The target is a calponin-homology (CH) domain-containing protein from Pancrustacea.

Target sequence: MCEESWRDCCAWLTRIGLITQEHRANSPTATVKDLAYNLRDGVQICRLLNLIQPNSLDLKDISQKPQMAQFLCLRNIRTFLQVCKNVFELKDTDLFQPSMLFDLSDFGKVLCTLSKLSSCPKAQRSNIP

Starting nanobody (VHH), numbered sequentially rather than by an antibody scheme: EVQLVESGGGLVQAGDSLRLSCTASGRSISGDDVAWFRQAPGKEREFVSVIDLRRGNTDYADSVRGRFSISADSAKNTVYLQMNSLKPEDTAVYYCAVHDPSIDDPFLDEEELFHWGQGTQVTVSS

Predicted complex (target, then binder):
Amino acid sequence: MCEESWRDCCAWLTRIGLITQEHRANSPTATVKDLAYNLRDGVQICRLLNLIQPNSLDLKDISQKPQMAQFLCLRNIRTFLQVCKNVFELKDTDLFQPSMLFDLSDFGKVLCTLSKLSSCPKAQRSNIP
Amino acid sequence: EVQLVESGGGLVQAGDSLRLSCTASGRSISGDDVAWFRQAPGKEREFVSVIDLRRGNTDYADSVRGRFSISADSAKNTVYLQMNSLKPEDTAVYYCAVHDPSIDDPFLDEEELFHWGQGTQVTVSS
Repeated sequence: MCEESWRDCCAWLTRIGLITQEHRANSPTATVKDLAYNLRDGVQICRLLNLIQPNSLDLKDISQKPQMAQFLCLRNIRTFLQVCKNVFELKDTDLFQPSMLFDLSDFGKVLCTLSKLSSCPKAQRSNIP
Repeated sequence: EVQLVESGGGLVQAGDSLRLSCTASGRSISGDDVAWFRQAPGKEREFVSVIDLRRGNTDYADSVRGRFSISADSAKNTVYLQMNSLKPEDTAVYYCAVHDPSIDDPFLDEEELFHWGQGTQVTVSS
């Protein structure tokens, strides 16, 4: 299922305001790794949650500049997943393991989670015309 | 099963330096994260420093940045915390902790992600 184009994910992230049209991942020459590297430290995916629903998490509770230190990046990613479950009500089967993003060992599963997040009830309400 | 032994704690004066060691046995930690935490009396345990032994990346709590330095000797299965310009507020029990990144359940409590040493006391008198 989550062979949705990673470009569809980039389009959504652009519409919601996480990244700009000029972002490297939106380049015609970009590859999926350009998106993945942007997300690896967990900072952007945590910010995404507040764009979908304000105050879903407190950004002071994450490491804003983890400098790719593995534990701190994994902590950010865990925080994202915990909020996905607890606030956005994603099921455990909709979530990924933190190493799948940080090590890029299964970015397809990461894209699946983002797709489920984009279609969850709270994300649909945020698009009220 | 990994076992961690911290050493190098003691009583020093403000402004002094001290080096803590954390030696692991039972398995190699060369693929792990190794962190130092500390706990002062009556306070919660707080993060001090971390080294990603797989990549060599390091980070520090703001309260120690510029004064503390974390390093490793993989051949000795040992991580060090060099503590310079010590202050009375650095007084605490310092714990070494190891996280195997393959233990990857996002819903475990953070304490459950680590294997913890017994701690070593650092006391900084004014």

All structures and effects on binding were predicted by a computer model, not measured.

## Design 1: valine at 104

D104→V, in CDR3, made binding far less likely by the model than for the starting nanobody, which served as the initial template. The aspartate had rested against target P98 and S99, hydrogen-bonding to both the side chain and the backbone of the serine. A valine side chain cannot make those bonds, which probably accounted for much of the loss. The model could not place this design reliably, and the template was kept.

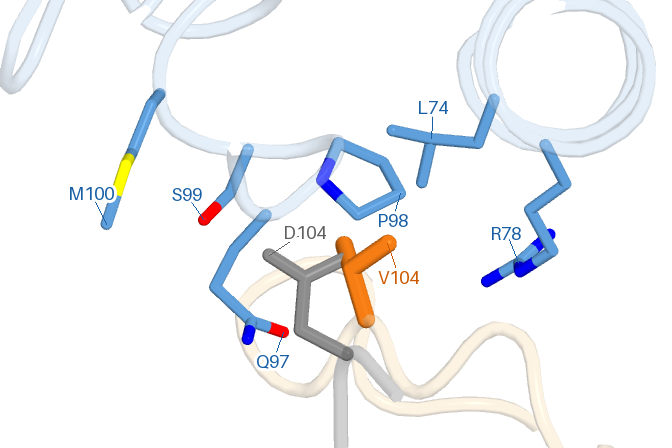
D104→V overlaid on the template's pose near target Q97, P98 and S99, with the old side chain in gray, the new one in orange and target residues in blue. The close-ups each come from a single predicted structure, whose polar contacts are dashed; some don't hold up in repeat predictions, and the text doesn't count them.

## Design 2: changes in all three CDRs

With D33→E + R55→G + E110→L + L113→F, the nanobody was predicted less likely to bind. In the template, D33 met target Q70 and F71, and L113 lay against target R78. Binder R55 formed a salt bridge with target D103, as did binder E110 with target R75. Glycine and leucine cannot keep those charge pairs, a plausible cost, but without a dependable pose no single replacement could be blamed. None was carried forward.

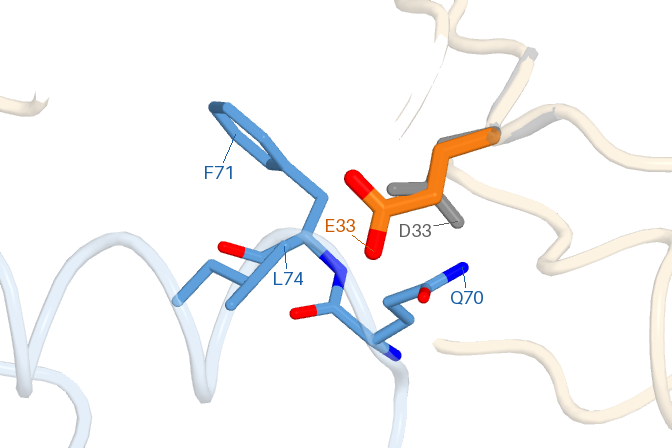
D33→E overlaid on the template's pose, beside target Q70, F71 and L74.

## Design 3: serine at 114

The model rated F114→S, late in CDR3, less likely to bind, so the template stood. The binder's phenylalanine had leaned on target F71, a ring also contacted by binder D33 and E110. Serine is small and polar and would cover little of an aromatic surface. Its position was uncertain, but lost nonpolar packing was the simplest reading.

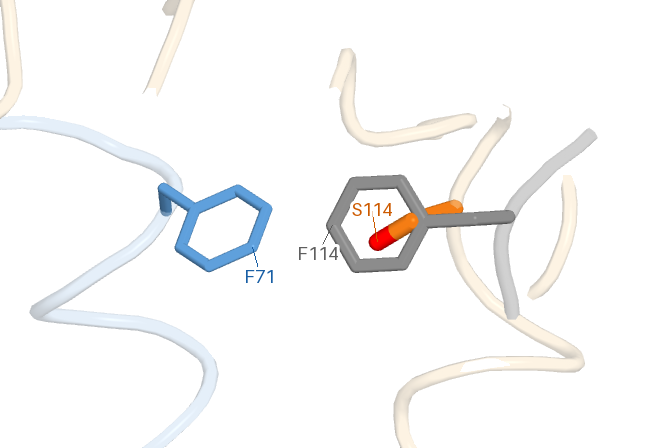
F114→S next to target F71.

## Design 4: moving positive charges

R54→S + I103→R + F107→K + L113→G lowered the predicted likelihood of binding and was set aside. Binder R54 and I103 had only grazed the target. F107, by contrast, sat among target L81, Q82, K85 and L95, and L113 covered part of target R78. Lysine at 107 would bring a positive charge beside leucines and another lysine, while glycine at 113 would leave no side chain to pack. Either could have hurt, though the design gave no trustworthy complex to inspect.

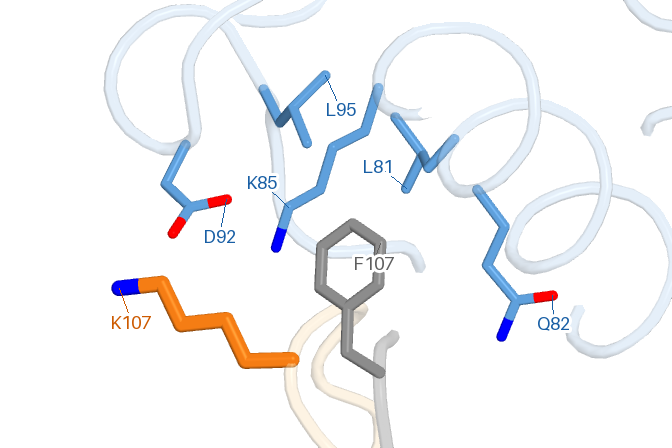
F107→K among target L81, Q82, K85, D92 and L95.

## Design 5: tryptophan at 107

F107→W alone left the nanobody less likely to bind, by the model. The side chain stayed aromatic, so the patch formed by target L81, Q82, K85 and L95 seemed sensitive to size or shape as well as to hydrophobicity. The larger indole may not have fitted where the phenyl ring did, although the pose was too uncertain to show a clash. The template kept F107.

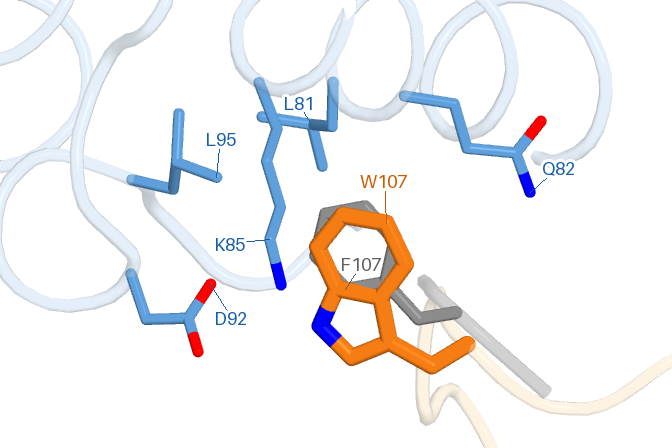
F107→W with target L81, Q82, K85, D92 and L95.

## Design 6: glycine at 104

Binding was predicted to be less likely with D104→G, and the replacement was dropped. Glycine removed the carboxylate that had bonded to target S99 and put nothing in its place; it may also have loosened CDR3. No reliable pose emerged. The penalty was smaller than for valine, suggesting that losing the aspartate was one cost and adding a nonpolar group there was another.

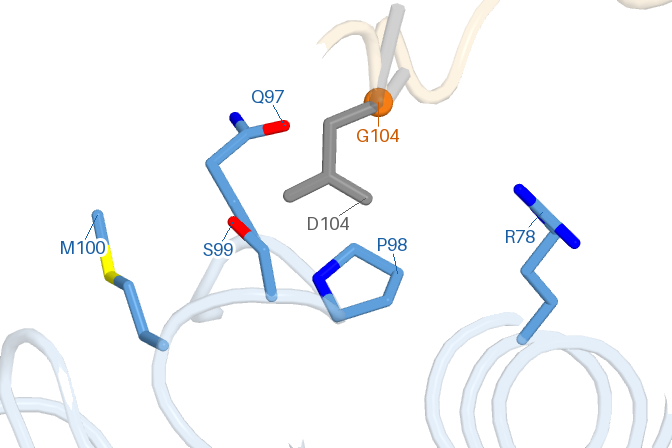
D104→G overlaid on the template's pose, near target R78, Q97, P98, S99 and M100.

## Design 7: leucine at 104

The D104→L design was far less likely to bind than the template, according to the model, and was not kept. Leucine branches at the same carbon as aspartate but offers target S99 no hydrogen-bond acceptor. Although its contacts could not be established, the result matched that for valine and implied that this site depended on polar chemistry more than on filled space.

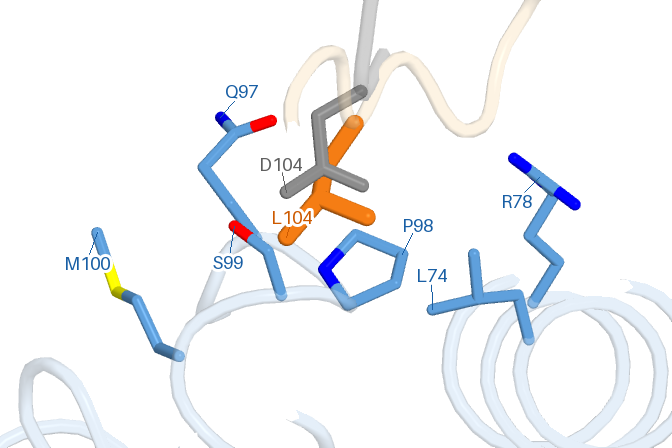
D104→L overlaid on the template's pose, with target L74, R78, Q97, P98 and S99.

## Design 8: CDR2 and early CDR3

For R54→D + N57→L + H99→K + P101→L, the model judged binding less likely, leaving the template unchanged. Binder N57 had hydrogen-bonded to the backbone of target M68, and P101 had rested on target Q70, while R54 and H99 made only glancing contact. Leucine at 57 would forfeit a side-chain hydrogen bond, and lysine at 99 might be repelled by target R78 nearby. With the replacements combined and the pose unresolved, these remained possibilities.

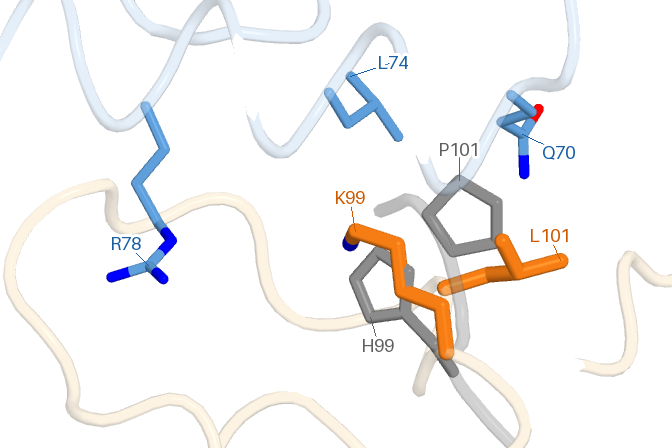
H99→K + P101→L near target Q70, L74 and R78.

## Design 9: positions 54, 106, 110 and 113

R54→A + P106→L + E110→L + L113→Y came out less likely to bind in the model and was discarded. Binder P106 had nestled against target R78, L81 and P98, with its backbone hydrogen-bonded to target Q82. Proline restrains a loop, so leucine may have disturbed that whole arrangement. As in design 2, the charge that paired binder E110 with target R75 was removed and L113 gave way to a ring. The model settled on no firm placement, and the effects could not be separated.

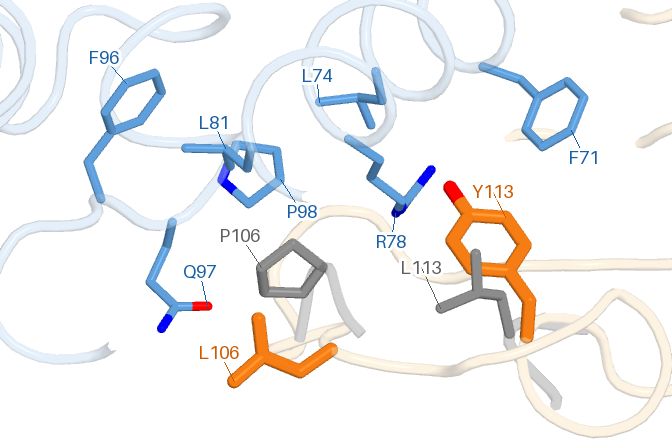
P106→L + L113→Y overlaid on the template's pose, with target F71, L74, R78, L81 and P98.

## Design 10: glutamate at 33

D33→E, in CDR1, made the nanobody far more likely to bind by the model, and this design became the template. The aspartate had hydrogen-bonded to target Q70 and lain against Q70 and F71. Glutamate, longer by a methylene, kept that packing and reached the backbone of both residues. Backbone amides near the start of a helix are good partners for a carboxylate, which may explain the gain.

Elsewhere, binder H99 came against target F71, while binder R55 lost its salt bridge to target D103 and binder D104 its contact with target P98. The same replacement had been part of design 2, where its companions evidently masked or undid the benefit.

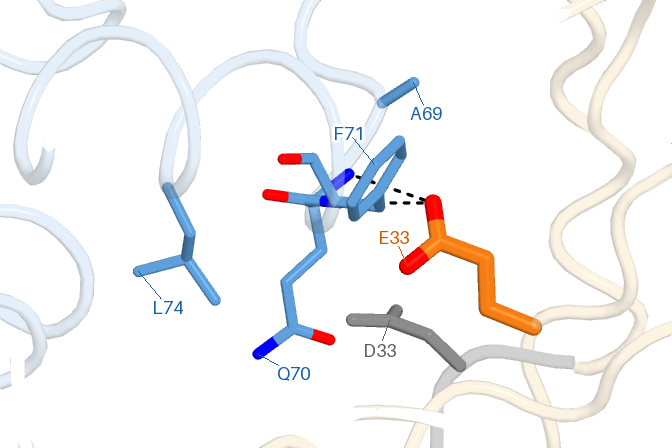
D33→E beside target A69, Q70, F71 and L74.

## Design 11: positions 29, 30, 54 and 99

Adding I29→V + S30→G + R54→A + H99→F left the predicted likelihood of binding about the same. Binder positions 29, 30 and 54 had no consistent contact with the target before or after. F99 kept the histidine's contact with target F71 and extended to L74, a sensible setting for a nonpolar ring, but binder E33 no longer lay against F71. Gain and loss may have cancelled. Design 10 remained the template.

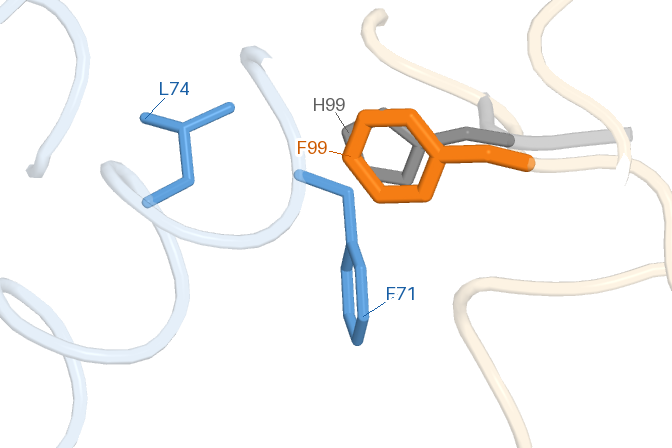
H99→F with target F71 and L74.

## Design 12: replacements within CDR3

By the model, H99→V + D104→Y + D105→Q + F107→K was far less likely to bind, and it was not adopted. In the template, H99 touched target F71, D104 lay against target Q97 and bonded to S99, and F107 occupied the patch around target L81 and L95. D105 merely brushed target R78. The new contacts could not be assigned, but positions 104 and 107 were the leading suspects, since replacing either alone had already been unfavorable.

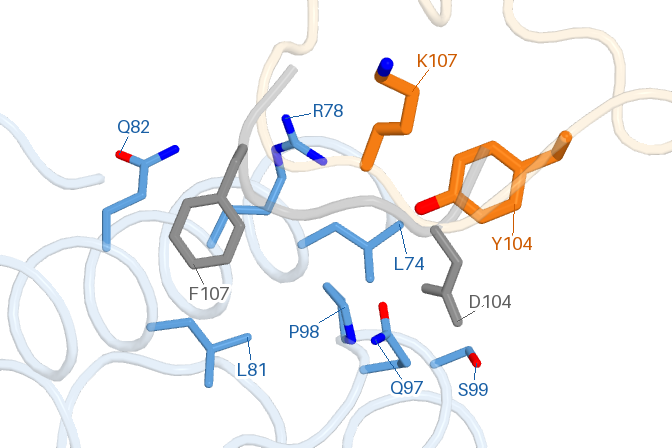
D104→Y + F107→K overlaid on the template's pose, near target R78, L81, Q82, Q97, P98 and S99.

## Design 13: positions 33, 50, 99 and 111

E33→D + V50→R + H99→F + E111→D was more likely to bind, by the model, and took over as the template. In CDR2, V50 had scarcely reached target A69 and L72, whereas arginine lay against F71 and L72, presumably using its long side chain as a packing surface. Binder F99 again met target F71 and L74. The restored D33 still touched F71 but gave up the glutamate's backbone hydrogen bonds, and position 111 made no lasting contact in either form.

The surroundings shifted too. Binder R55 gained a hydrogen bond to the backbone of target Q67, and P101 settled on target Q70. Framework F37 and F47 lost contact with target F71, and F47 also with L72. R50 and F99 may together have supplied better packing around F71, but no design isolated either replacement.

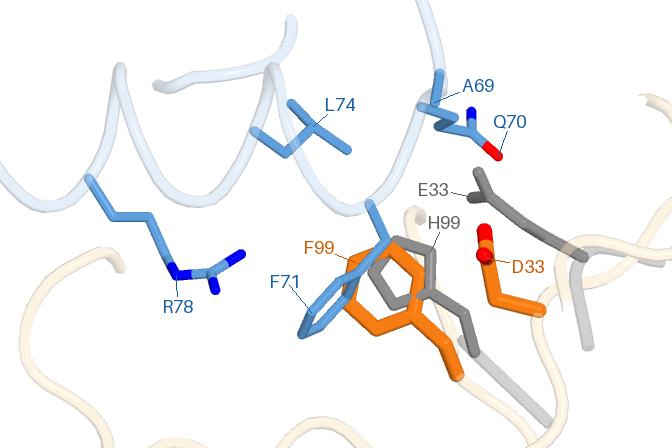
E33→D + H99→F among target A69, Q70, F71, L74 and R78.

## Design 14: positions 52, 55, 104 and 114

The combination D52→Y + R55→K + D104→L + F114→D made predicted binding far less likely, and the template stayed. Binder D52 had been marginal, near target A69, while R55 had bonded to the backbone of target Q67. D104→L again removed the side chain that bonded to target S99, and F114→D exchanged a ring beside target F71 for a charge. The pose was unreliable, but designs 3 and 7 suggested that these CDR3 changes could account for the drop.

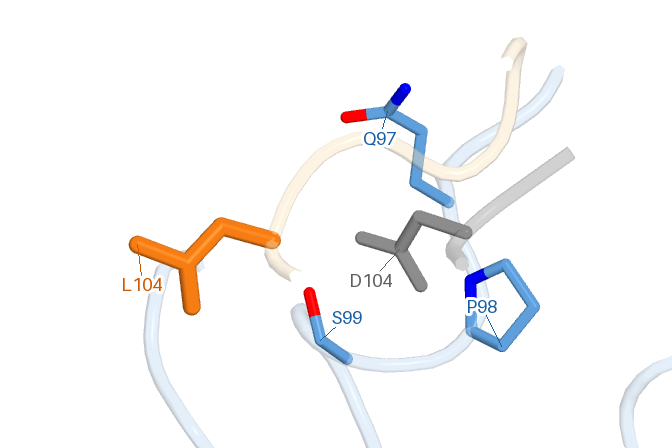
D104→L overlaid on the template's pose, beside target Q97, P98 and S99.

## Design 15: positions 50, 55, 99 and 104

With R50→T + R55→K + F99→L + D104→S, the model found binding far less likely. Threonine and leucine would offer less surface than binder R50 and F99 had presented to target F71, L72 and L74, and lysine might not reproduce the bond from R55 to target Q67. Serine at 104 is polar, but it is shorter than aspartate and uncharged, so it may have served target S99 poorly. No convincing complex was obtained, and the serine's own effect remained unknown. The template was retained.

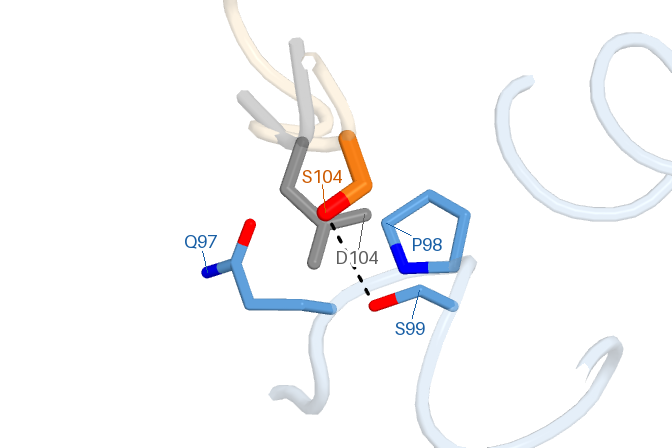
D104→S near target Q97, P98 and S99.

## What the predictions favored

The best design overall was design 13, which the model rated far more likely to bind than the starting nanobody, with moderate confidence in its interface. Because position 33 had returned to aspartate, its net replacements were V50→R + H99→F + E111→D.

Final sequence: EVQLVESGGGLVQAGDSLRLSCTASGRSISGDDVAWFRQAPGKEREFVSRIDLRRGNTDYADSVRGRFSISADSAKNTVYLQMNSLKPEDTAVYYCAVFDPSIDDPFLDEDELFHWGQGTQVTVSS

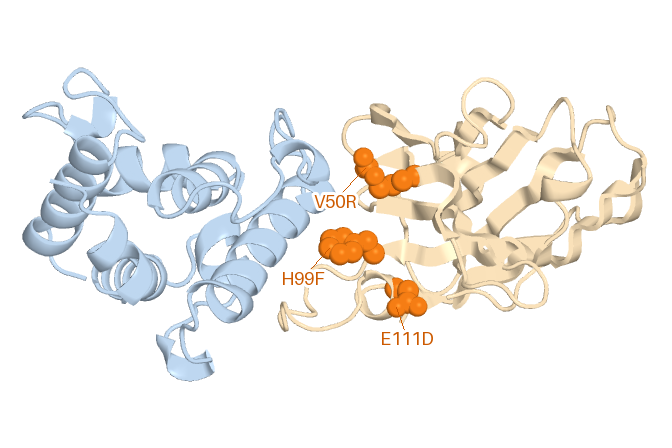
The whole final complex, with the target in pale blue, the binder in pale orange and the side chains that differ from the start as orange spheres.

The predictions favored a binder that surrounded target F71 and its helical neighbors Q70, L72 and L74. The final design did so with aromatic rings at 99 and 114, a long side chain at 50, and D33, P101 and E110 alongside, while R55 held the backbone of target Q67. Glutamate at 33 was strongly favored in the starting background but was never tried together with R50.

Along CDR3, the preferred side chains were an aspartate at 104 to hydrogen-bond with target S99 and a phenylalanine at 107 for the patch around target L81 and L95. The predictions also supported keeping proline at 106, an acid at 110 facing target R75 and R78, and leucine at 113, though only on the evidence of combined replacements. They argued against a small polar residue at 114, a larger ring at 107 and, less directly, a positive charge there. Above all, they disfavored giving up the aspartate at 104, especially for a nonpolar side chain.